# Fitting a nanobody to a Cytophagales sorting-domain protein

The target is a secretion system C-terminal sorting domain-containing protein from Cytophagales, and the sequence may cover just one domain.

Target sequence: MYNKLIILTFALFLSMTAMAQEVNTNVVSAETSFYNSSVDLNKNRIEIYPNPAVEYVVVQINNSTLENAEFELHSLIGNEIKIDAENLGNGRYKIPVKNYATGYYFVVVKDEATRFKKAFRFLKN

Starting nanobody: QVQLQESGGGLVQPGGSLTLSCAASGYTDSIIAIGWFRQAPGKENEGVAAIDVDDNIPTYADSVKGRFTISRDNAKDTVYLRMNSLKPEDTAIYYCASGTEKDGLYTFYDYWGQGTQVTVSS

Folding the sequences together gives this model.
């Protein structure tokens, strides 16, 4: 009974830390649940190379579930740059970058049909 | 959670200079780039300059190259925009924004400051 008052102040402090511990326990449970829910870490695994790029960058989509992959290029300040990606087969796409200024860019890989959209930073030398 | 606070705006004559500051706080270890964006009256928001946090390589809009310099305090989460040779066209609200490392983002700059007014006029 005395422990209820200490437990209440511990429960207020521990409801702050049990929200943090519940967040940690829920983060472990949520990570386990997130891991189970998004278990397919191998699907749509994307690599971009070379980085730094000089003349081109290749987007490699491993174990692709994308139906209609589309690509955008953006500068670090957000400007969209019109590009044509060449399909090389086996989930690989080539984006010429030779004529672009040196700097950081994002390649955006998207597919409306599967609601996929991811961005990848690279340096153009 | 990242919070950004701009300062250093004001009124300046054409040809003058200003330096804007952007102080970042909160979970700043997740920031991979900090940029300056501006919105002039009746115009869309446009990127002005951005700096990569890992190697401090800057990117500039063509309209400001040679006049503006973005830099970062190496020990601090503060980014500066030094603006030289200011023109009336540079009149805008300037926003600091940060991009954080997220998987699959289609909106890279997800934290924004409140903005600081820069007015270039005789």
């Amino acid at each position: 009974m005395y422990n209820k008052l200490i437990i209440l102040t511990f429960a207020l402090f521990l409801s702050m830390t049990a929200m943090a511990q519940e967040v940690n326990t829920n983060v472990v449970s949520a990570e386990t649940s997130f891991y189970n829910s998004s278990v397919d870490l191998n699907k749509n695994r994307i690599e971009i190379y070379p980085n730094p790029a000089v003349e081109y960058v290749v987007v490699q989509i491993n174990n692709s579930t994308l139906e209609n992959a589309e690509f955008e290029l953006h500068s670090l300040i957000g400007n969209e740059i019109k590009i044509d990606a060449e399909n090389l087969g086996n989930g690989r796409y080539k984006i010429p970058v030779k004529n672009y200024a040196t700097g950081y860019y994002f390649v955006v890989v998207k597919d409306e049909a599967t609601r996929f959209k991811k961005a990848f930073r690279f340096l153009k030398n | 959670q990242v919070q950004l606070q701009e300062s250093g705006g004001g009124l300046v004559q054409p040809g003058g200079s200003l330096t804007l500051s952007c102080a970042a706080s909160g979970y700043t270890d997740s920031i991979i780039a900090i940029g300056w964006f501006r919105q002039a009256p009746g115009k869309e928001n446009e990127g002005v300059a951005a700096i990569d946090v890992d190697d401090n390589i800057p990117t500039y809009a063509d309209s400001v190259k040679g006049r503006f310099t973005i830099s970062r305090d190496n020990a601090k989460d503060t980014v500066y925009l030094r603006m030289n040779s200011l023109k009336p066209e540079d009149t805008a609200i300037y926003y600091c924004a940060s991009g954080t490392e997220k998987d699959g983002l289609y909106t890279f700059y997800d934290y924004w400051g409140q903005g600081t007014q820069v007015t270039v006029s005789s």

The starting site combines a greasy target loop, Leu76 and Ile77, with strands carrying Tyr104, Phe106, Lys117, Arg121 and Leu123. The nanobody meets it mainly through CDR2 and CDR3. Numbering is sequential along each chain and follows no antibody scheme.

All structures and binding effects here are computed predictions, not experimental findings. Each candidate adds substitutions to the reference, the best design so far, and is compared with it.

## CDR loops at the target's Leu76 and Tyr104

What does Ala33→Met + Asp103→Pro + Gly104→Asp do to the strength of the complex?

Result: nothing notable is predicted, and the reference stays. In a shifted pose, CDR1's Met33 keeps alanine's contact with target Leu76 and also reaches target Phe106. The new CDR3 residues, Pro103 and Asp104, only graze the target.

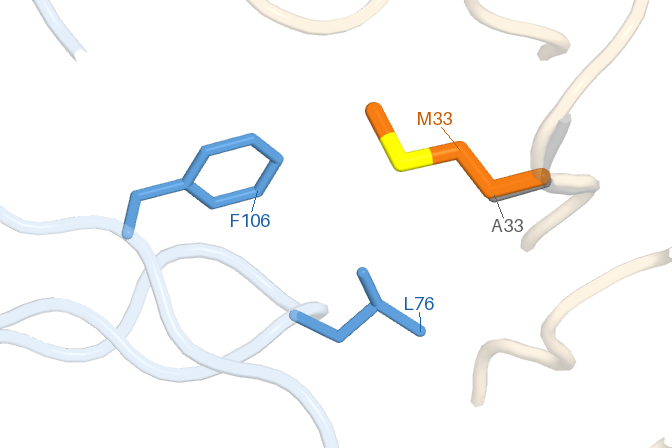
Ala33→Met beside target Leu76 and Phe106, with the old side chain gray, the new one orange and the target blue. Here and below, any dashes link polar atoms that lie close in one sampled model; the discussion ignores those that don't recur across predictions.

Claim: the Ala50→Phe + Tyr106→Gln + Phe108→Trp variant and the reference bind about equally. True or false?

Result: false; predicted binding is far worse, with no reliable pose. In the reference, binder Ala50, Tyr106 and Phe108 rest against target Leu76, Lys117 and Phe106, respectively. Larger rings at 50 and 108 may crowd the interface, though no substitution is tested alone.

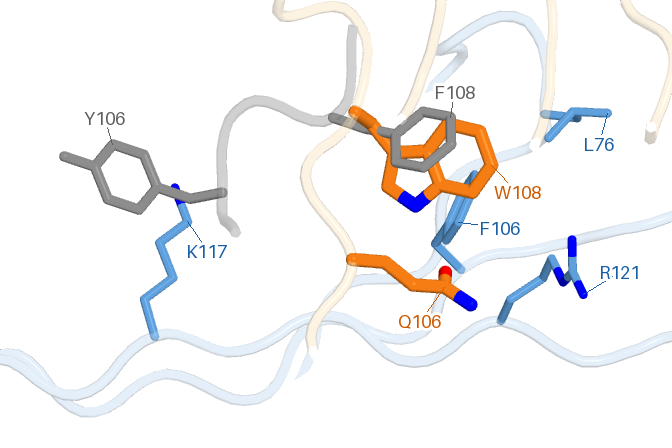
Phe108→Trp and Tyr106→Gln, overlaid on the reference pose near target Leu76, Phe106, Lys117 and Arg121.

I'm curious: does Asp52→Ala + Asp54→Gln + Asp55→Phe leave the target bound more firmly?

Result: no, about as firmly in the prediction, so the reference stands. CDR2 gives up the salt bridges from Asp52 and Asp54 to target Arg121, and Asp55's hydrogen bond to target Tyr104. Ala52 still meets that tyrosine, and binder Thr107 finds target Thr9 as the pose shifts. The contacts don't explain why the losses cost so little.

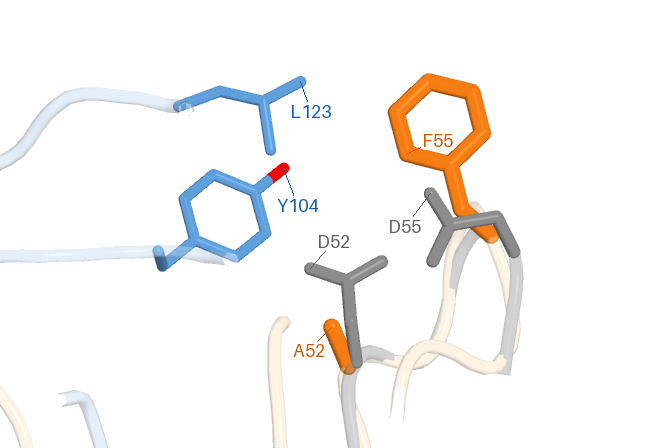
Asp52→Ala and Asp55→Phe with target Tyr104 and Leu123.

Claim: the Asp103→Gly + Tyr106→Ile + Phe108→Leu variant is a better binder than the reference. Agree or disagree?

Result: agree, it is predicted to bind better and becomes the reference. The pose shifts, and where binder Tyr106 lay against target Lys117, Ile106 joins Leu108 on target Phe106. Aliphatic side chains around an aromatic ring plausibly bury more greasy surface. Position 103 has no lasting contact before or after.

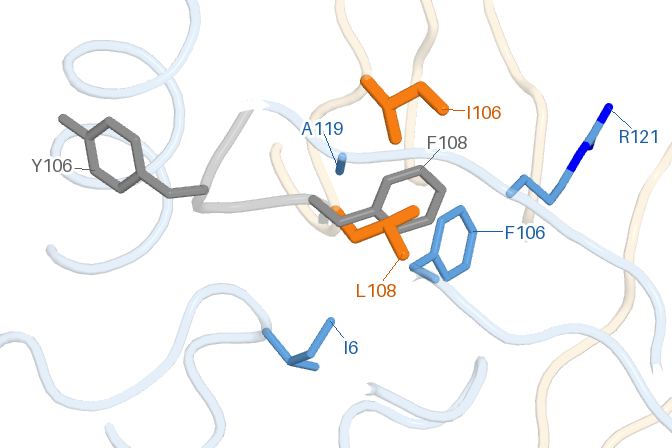
Phe108→Leu and Tyr106→Ile with target Phe106, Ala119 and Arg121.

Does Asp52→Phe + Thr59→Leu improve complementarity at the interface?

Result: no, predicted binding worsens sharply, and the complex cannot be placed with confidence. Binder Asp52 can no longer pair with target Arg121, and Thr59, which lay against target Leu76 and Ile77, grows larger. Since an earlier candidate tolerates Ala52, bulk seems a likelier problem than lost charge alone.

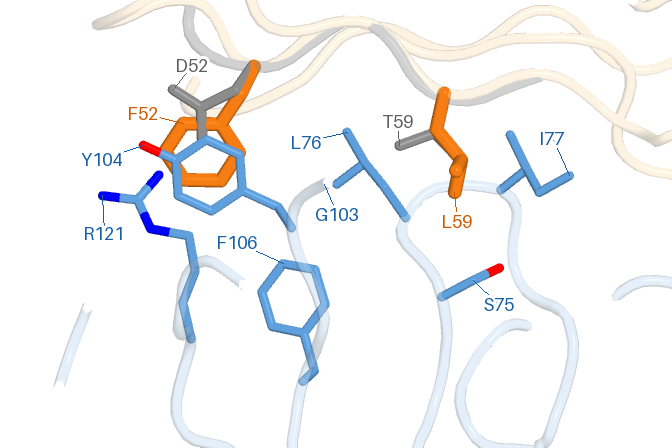
Asp52→Phe and Thr59→Leu, overlaid on the reference pose near target Leu76, Ile77, Tyr104 and Arg121.

What does Asp52→Lys + Asp55→Asn + Tyr109→Ser do to the strength of the complex?

Result: it weakens the modelled complex greatly, leaving no dependable pose. Lys52 puts a positive charge where aspartate paired with target Arg121, which probably causes repulsion. Asn55 alters a hydrogen-bond partner of target Tyr104, and Ser109 is likely too short to copy tyrosine's bond to the target's Leu76 backbone.

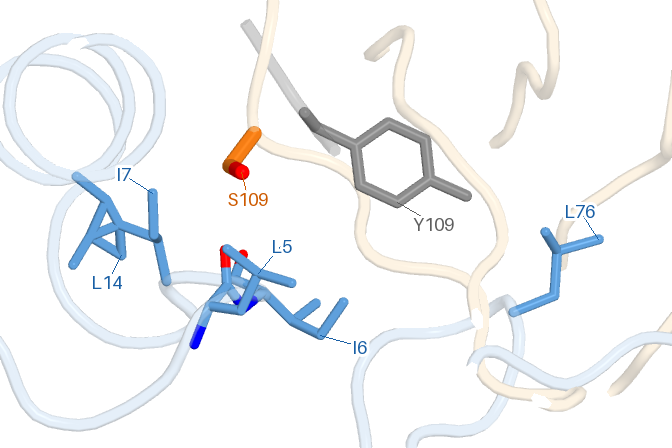
Tyr109→Ser, overlaid on the reference pose near target Leu5, Ile6, Ile7 and Leu76.

## CDR3 along the target's strands

Claim: the Thr59→Ile + Ile106→Tyr variant and the reference bind about equally. True or false?

Result: false; the variant is expected to bind far worse. The restored binder Tyr106 keeps contact with target Phe106 and adds Arg121, but in the shifted pose that arginine loses its salt bridge to binder Asp52. Ile59 retains target Leu76 and loses Ile77. Either larger side chain could be nudging CDR2 out of place.

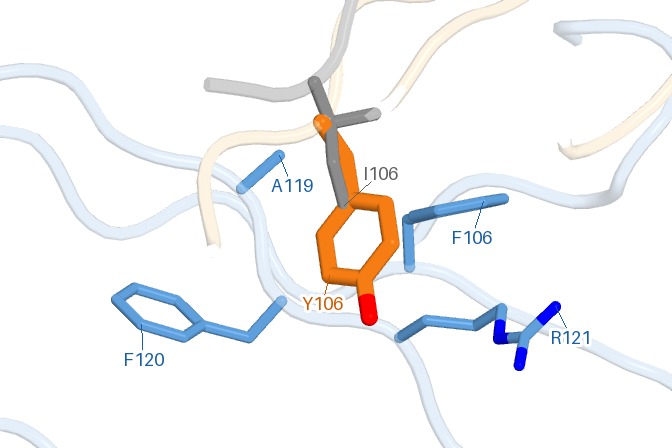
Ile106→Tyr with target Phe106, Ala119, Phe120 and Arg121.

I'd appreciate your insight: does Gly104→Ile + Ile106→Asp hold the target more firmly than the reference does?

Result: no, less firmly in the prediction. Binder position 106 leaves target Phe106 for Lys117, where Asp106 makes contact and forms a backbone hydrogen bond. That may not repay the lost hydrophobic packing. Ile104, like the glycine before it, finds no steady partner.

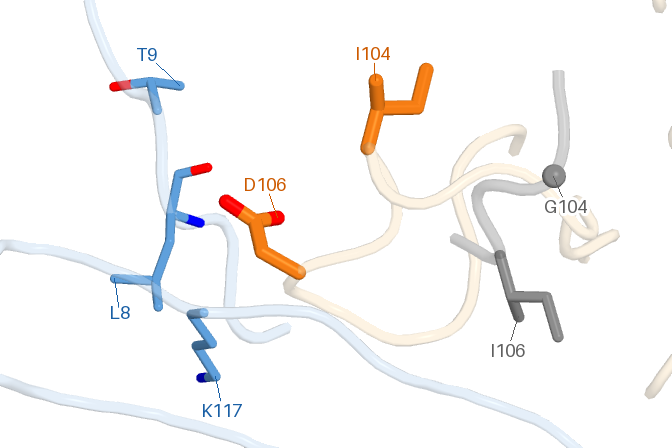
Ile106→Asp and Gly104→Ile with target Leu8, Thr9 and Lys117.

Claim: the Gly103→Asp + Leu105→Glu variant is a better binder than the reference. Agree or disagree?

Result: agree, predicted binding is better, and both substitutions carry forward. Binder Leu105 had no steady partner, whereas Glu105 forms a salt bridge with target Lys118 in a shifted pose. Asp103 makes no lasting contact here. Added negative charge plausibly suits this lysine-bearing strand.

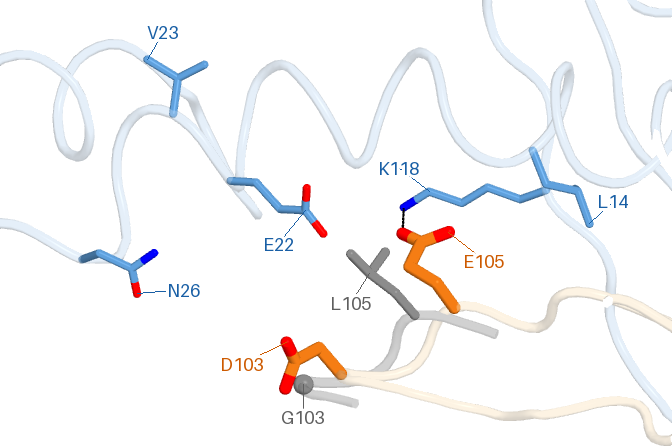
Leu105→Glu and Gly103→Asp with target Glu22, Val23, Asn26 and Lys118.

Does Ile106→Asn + Leu108→Phe + Asp110→Pro improve complementarity at the interface?

Result: yes, predicted binding improves, giving a new reference with a different pose. Binder position 106 leaves target Phe106 and Ala119, and its new amide hydrogen-bonds to the backbone of target Thr32 and Tyr35 while lying against Lys117. Binder Phe108 spans target Leu76, Phe106, Ala119 and Arg121, where leucine met only Phe106.

Position 110 stays clear of the target, though proline may stiffen the loop. In this pose, binder Glu101 meets target Phe120 and the Arg121 backbone, and Asp103 pairs with target Lys118. The credit belongs to the substitutions as a group.

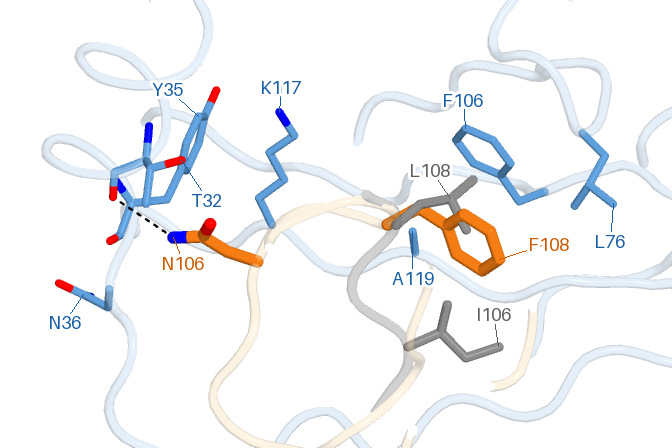
Ile106→Asn and Leu108→Phe with target Thr32, Tyr35, Leu76, Phe106, Lys117 and Ala119.

## CDR2 and CDR3 around the target's Phe106 and Arg121

What does Ile57→Met + Lys102→Glu + Phe108→Leu do to the strength of the complex?

Result: it weakens predicted binding considerably. Binder Leu108 keeps target Phe106 and picks up His74, but lets go of Leu76, Ala119 and Arg121. Met57 adds target Leu123, while Glu102 loses a faint contact with target Lys118. Leucine at 108 served in earlier references, so any preference for the ring probably depends on the pose.

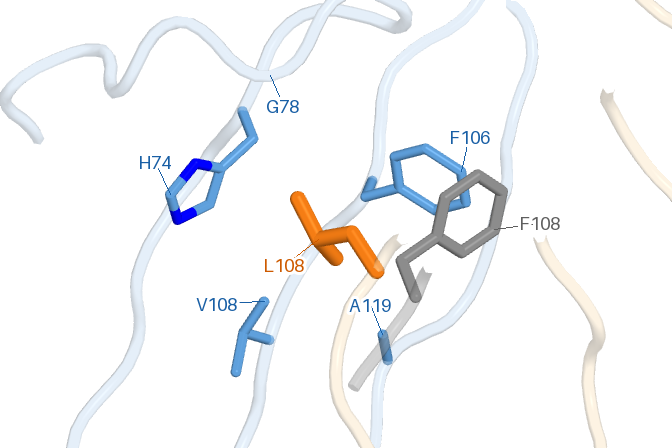
Phe108→Leu with target His74, Phe106 and Ala119.

Claim: the Ala50→Glu + Glu101→Trp + Asp103→Phe variant and the reference bind about equally. True or false?

Result: false; modelled binding is far worse, and the pose is uncertain. Glu50 brings charge to where alanine met the target's greasy Leu76 and Ile77. Bulky rings replace binder Glu101, which bonded to the target's Arg121 backbone, and Asp103, which paired with target Lys118. Each is a plausible mismatch.

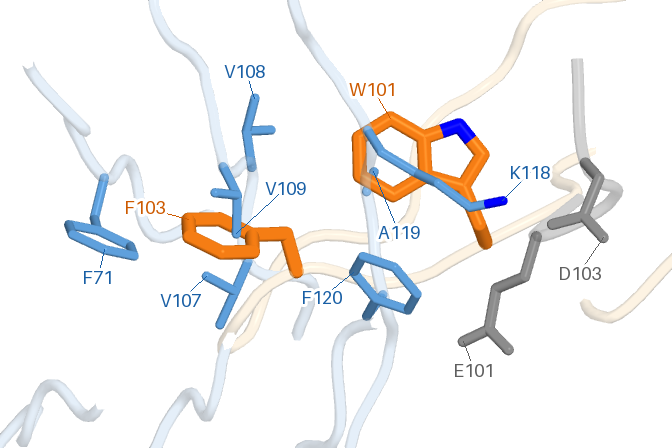
Glu101→Trp and Asp103→Phe, overlaid on the reference pose near target Lys118, Ala119 and Phe120.

I'm curious whether Ala33→Thr + Ile51→Val + Asp52→Asn leaves the target bound more firmly.

Result: no, much less firmly, as computed. Binder Thr33 and Val51 meet target Leu76 much as their predecessors did. Asn52 still hydrogen-bonds to target Tyr104, but a neutral hydrogen bond replaces the salt bridge to Arg121. The pose also shifts, detaching binder Glu101 from target Phe120 and Arg121, which may matter as much as the charge.

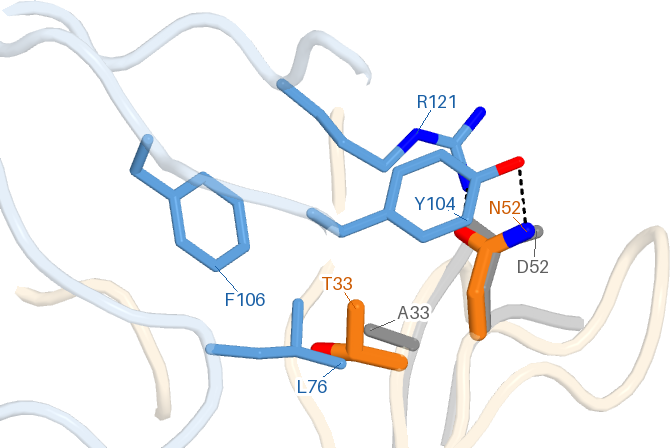
Asp52→Asn and Ala33→Thr with target Leu76, Tyr104, Phe106 and Arg121.

Claim: the Ile51→Leu + Gly104→Arg variant is a better binder than the reference. Agree or disagree?

Result: disagree; it is predicted to bind far worse. Binder position 51 still just brushes target Leu76. Binder Gly104 skimmed target Ser37 and Val39, whereas Arg104 bonds backbone to backbone with target Ala119. Meanwhile binder Glu101 loses its contacts and Asp103 its salt bridge, suggesting that arginine rearranges the loop.

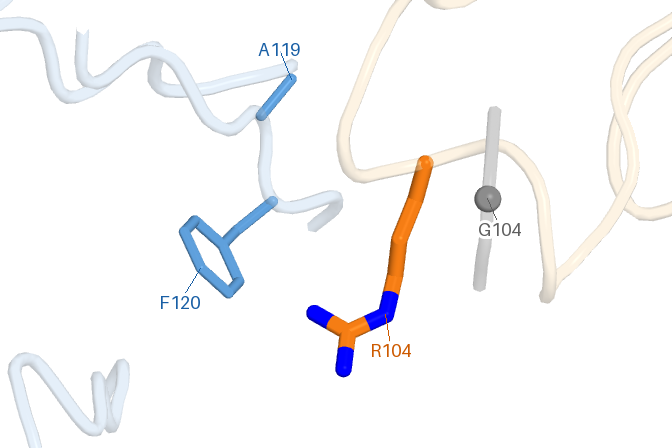
Gly104→Arg with target Ala119 and Phe120.

Does Ala50→Pro + Phe108→Arg improve complementarity at the interface?

Result: no, expected binding drops steeply, and no trustworthy pose emerges. Arg108 puts positive charge where the binder's ring lay across a largely hydrophobic patch beside target Arg121. Proline may also distort the binder's backbone where Ala50 met target Leu76 and Ile77.

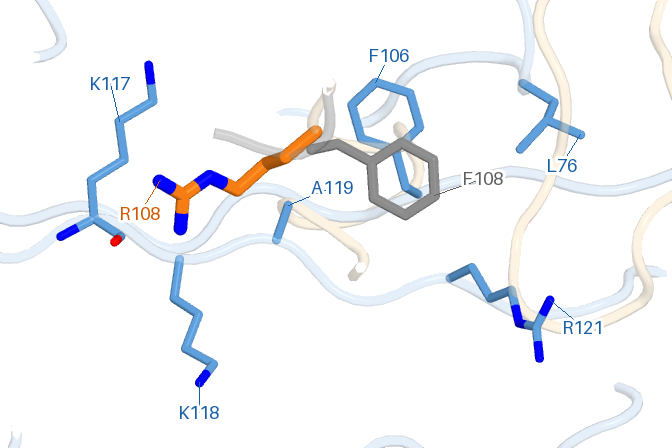
Phe108→Arg, overlaid on the reference pose near target Leu76, Phe106, Ala119 and Arg121.

What does Thr59→Val + Glu101→Gln + Asn106→Met do to the strength of the complex?

Result: the predicted complex is much weaker. Methionine cannot supply asparagine's side-chain hydrogen bonds, and binder position 106 leaves target Thr32 and Tyr35 for Phe106 and Ala119. Gln101 loses its hold, position 59 moves from target Ile77 to Leu76, and binder Asp103 parts from target Lys118. The new greasy contacts apparently fail to replace the polar network.

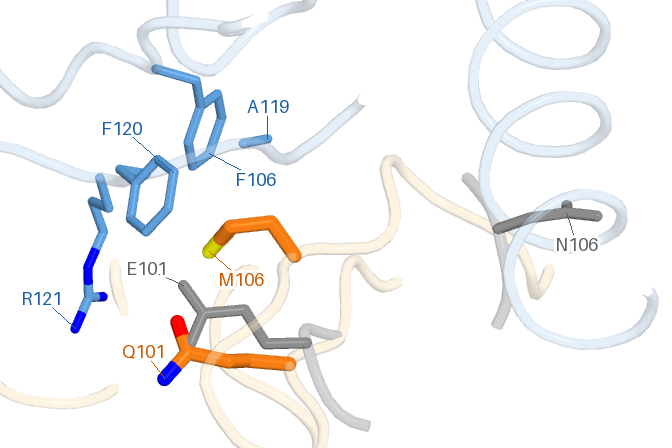
Asn106→Met and Glu101→Gln with target Phe106, Ala119, Phe120 and Arg121.

Claim: the Glu101→Lys + Phe108→Trp variant and the reference bind about equally. True or false?

Result: false; predicted binding is far worse. The nanobody adopts a different pose in which neither new residue has a steady partner. Lysine is a poor stand-in for a carboxylate bonded to the target's Arg121 backbone, and tryptophan may be too large for phenylalanine's place between target Leu76 and Ala119.

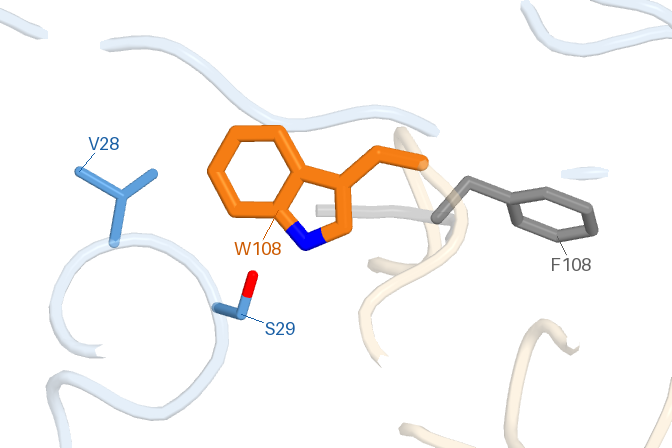
Phe108→Trp with target Val28 and Ser29.

## The whole interface

The best design is the reference established by Ile106→Asn + Leu108→Phe + Asp110→Pro. It is predicted to bind far better than the start, with a confidently modelled interface.

Final nanobody: QVQLQESGGGLVQPGGSLTLSCAASGYTDSIIAIGWFRQAPGKENEGVAAIDVDDNIPTYADSVKGRFTISRDNAKDTVYLRMNSLKPEDTAIYYCASGTEKDGENTFYPYWGQGTQVTVSS

Positions 103 and 108 end where they began, leaving a net change of Leu105→Glu + Tyr106→Asn + Asp110→Pro. Glu105's earlier salt bridge is absent from this pose.

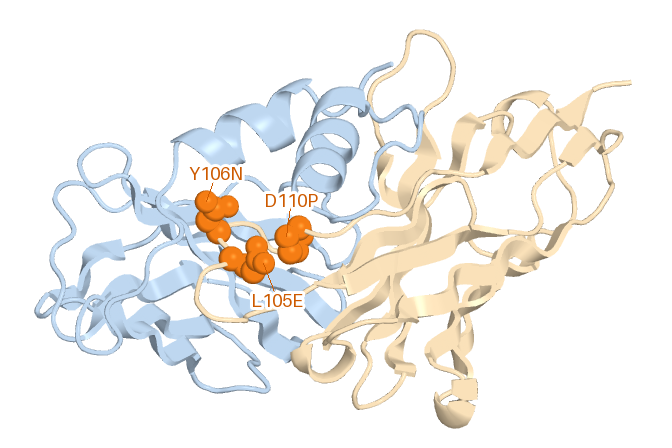
The final complex, with the target pale blue, the binder pale orange and side chains that differ from the start as orange spheres.

What does this target want? Substitutions always come in groups here, so single-position preferences are inferences. The predictions favor compact binder residues against the target's Leu76 and Ile77, namely Ala33, Ala50 and Thr59, with Tyr109 bonding to that loop's backbone. Binder Phe108 links the loop to target Phe106, Ala119 and Arg121.

Around this core, they favor acidic binder side chains: Asp52, Asp54 and Asp55 facing target Arg121 and Tyr104, Glu101 at the Arg121 backbone, and Asp103 at Lys118. The CDR2 acids are less certain requirements, since one candidate drops them at little cost. In the final pose, a small amide at binder position 106 suits the backbone of target Thr32 and Tyr35.

The predictions disfavor candidates with bulk at binder positions 50, 52 or 59, positive charge at 52, 101, 104 or 108, or tryptophan at 108. Above all, they favor keeping CDR2 and CDR3 seated together, since a new contact often fails to repay those lost when the pose moves.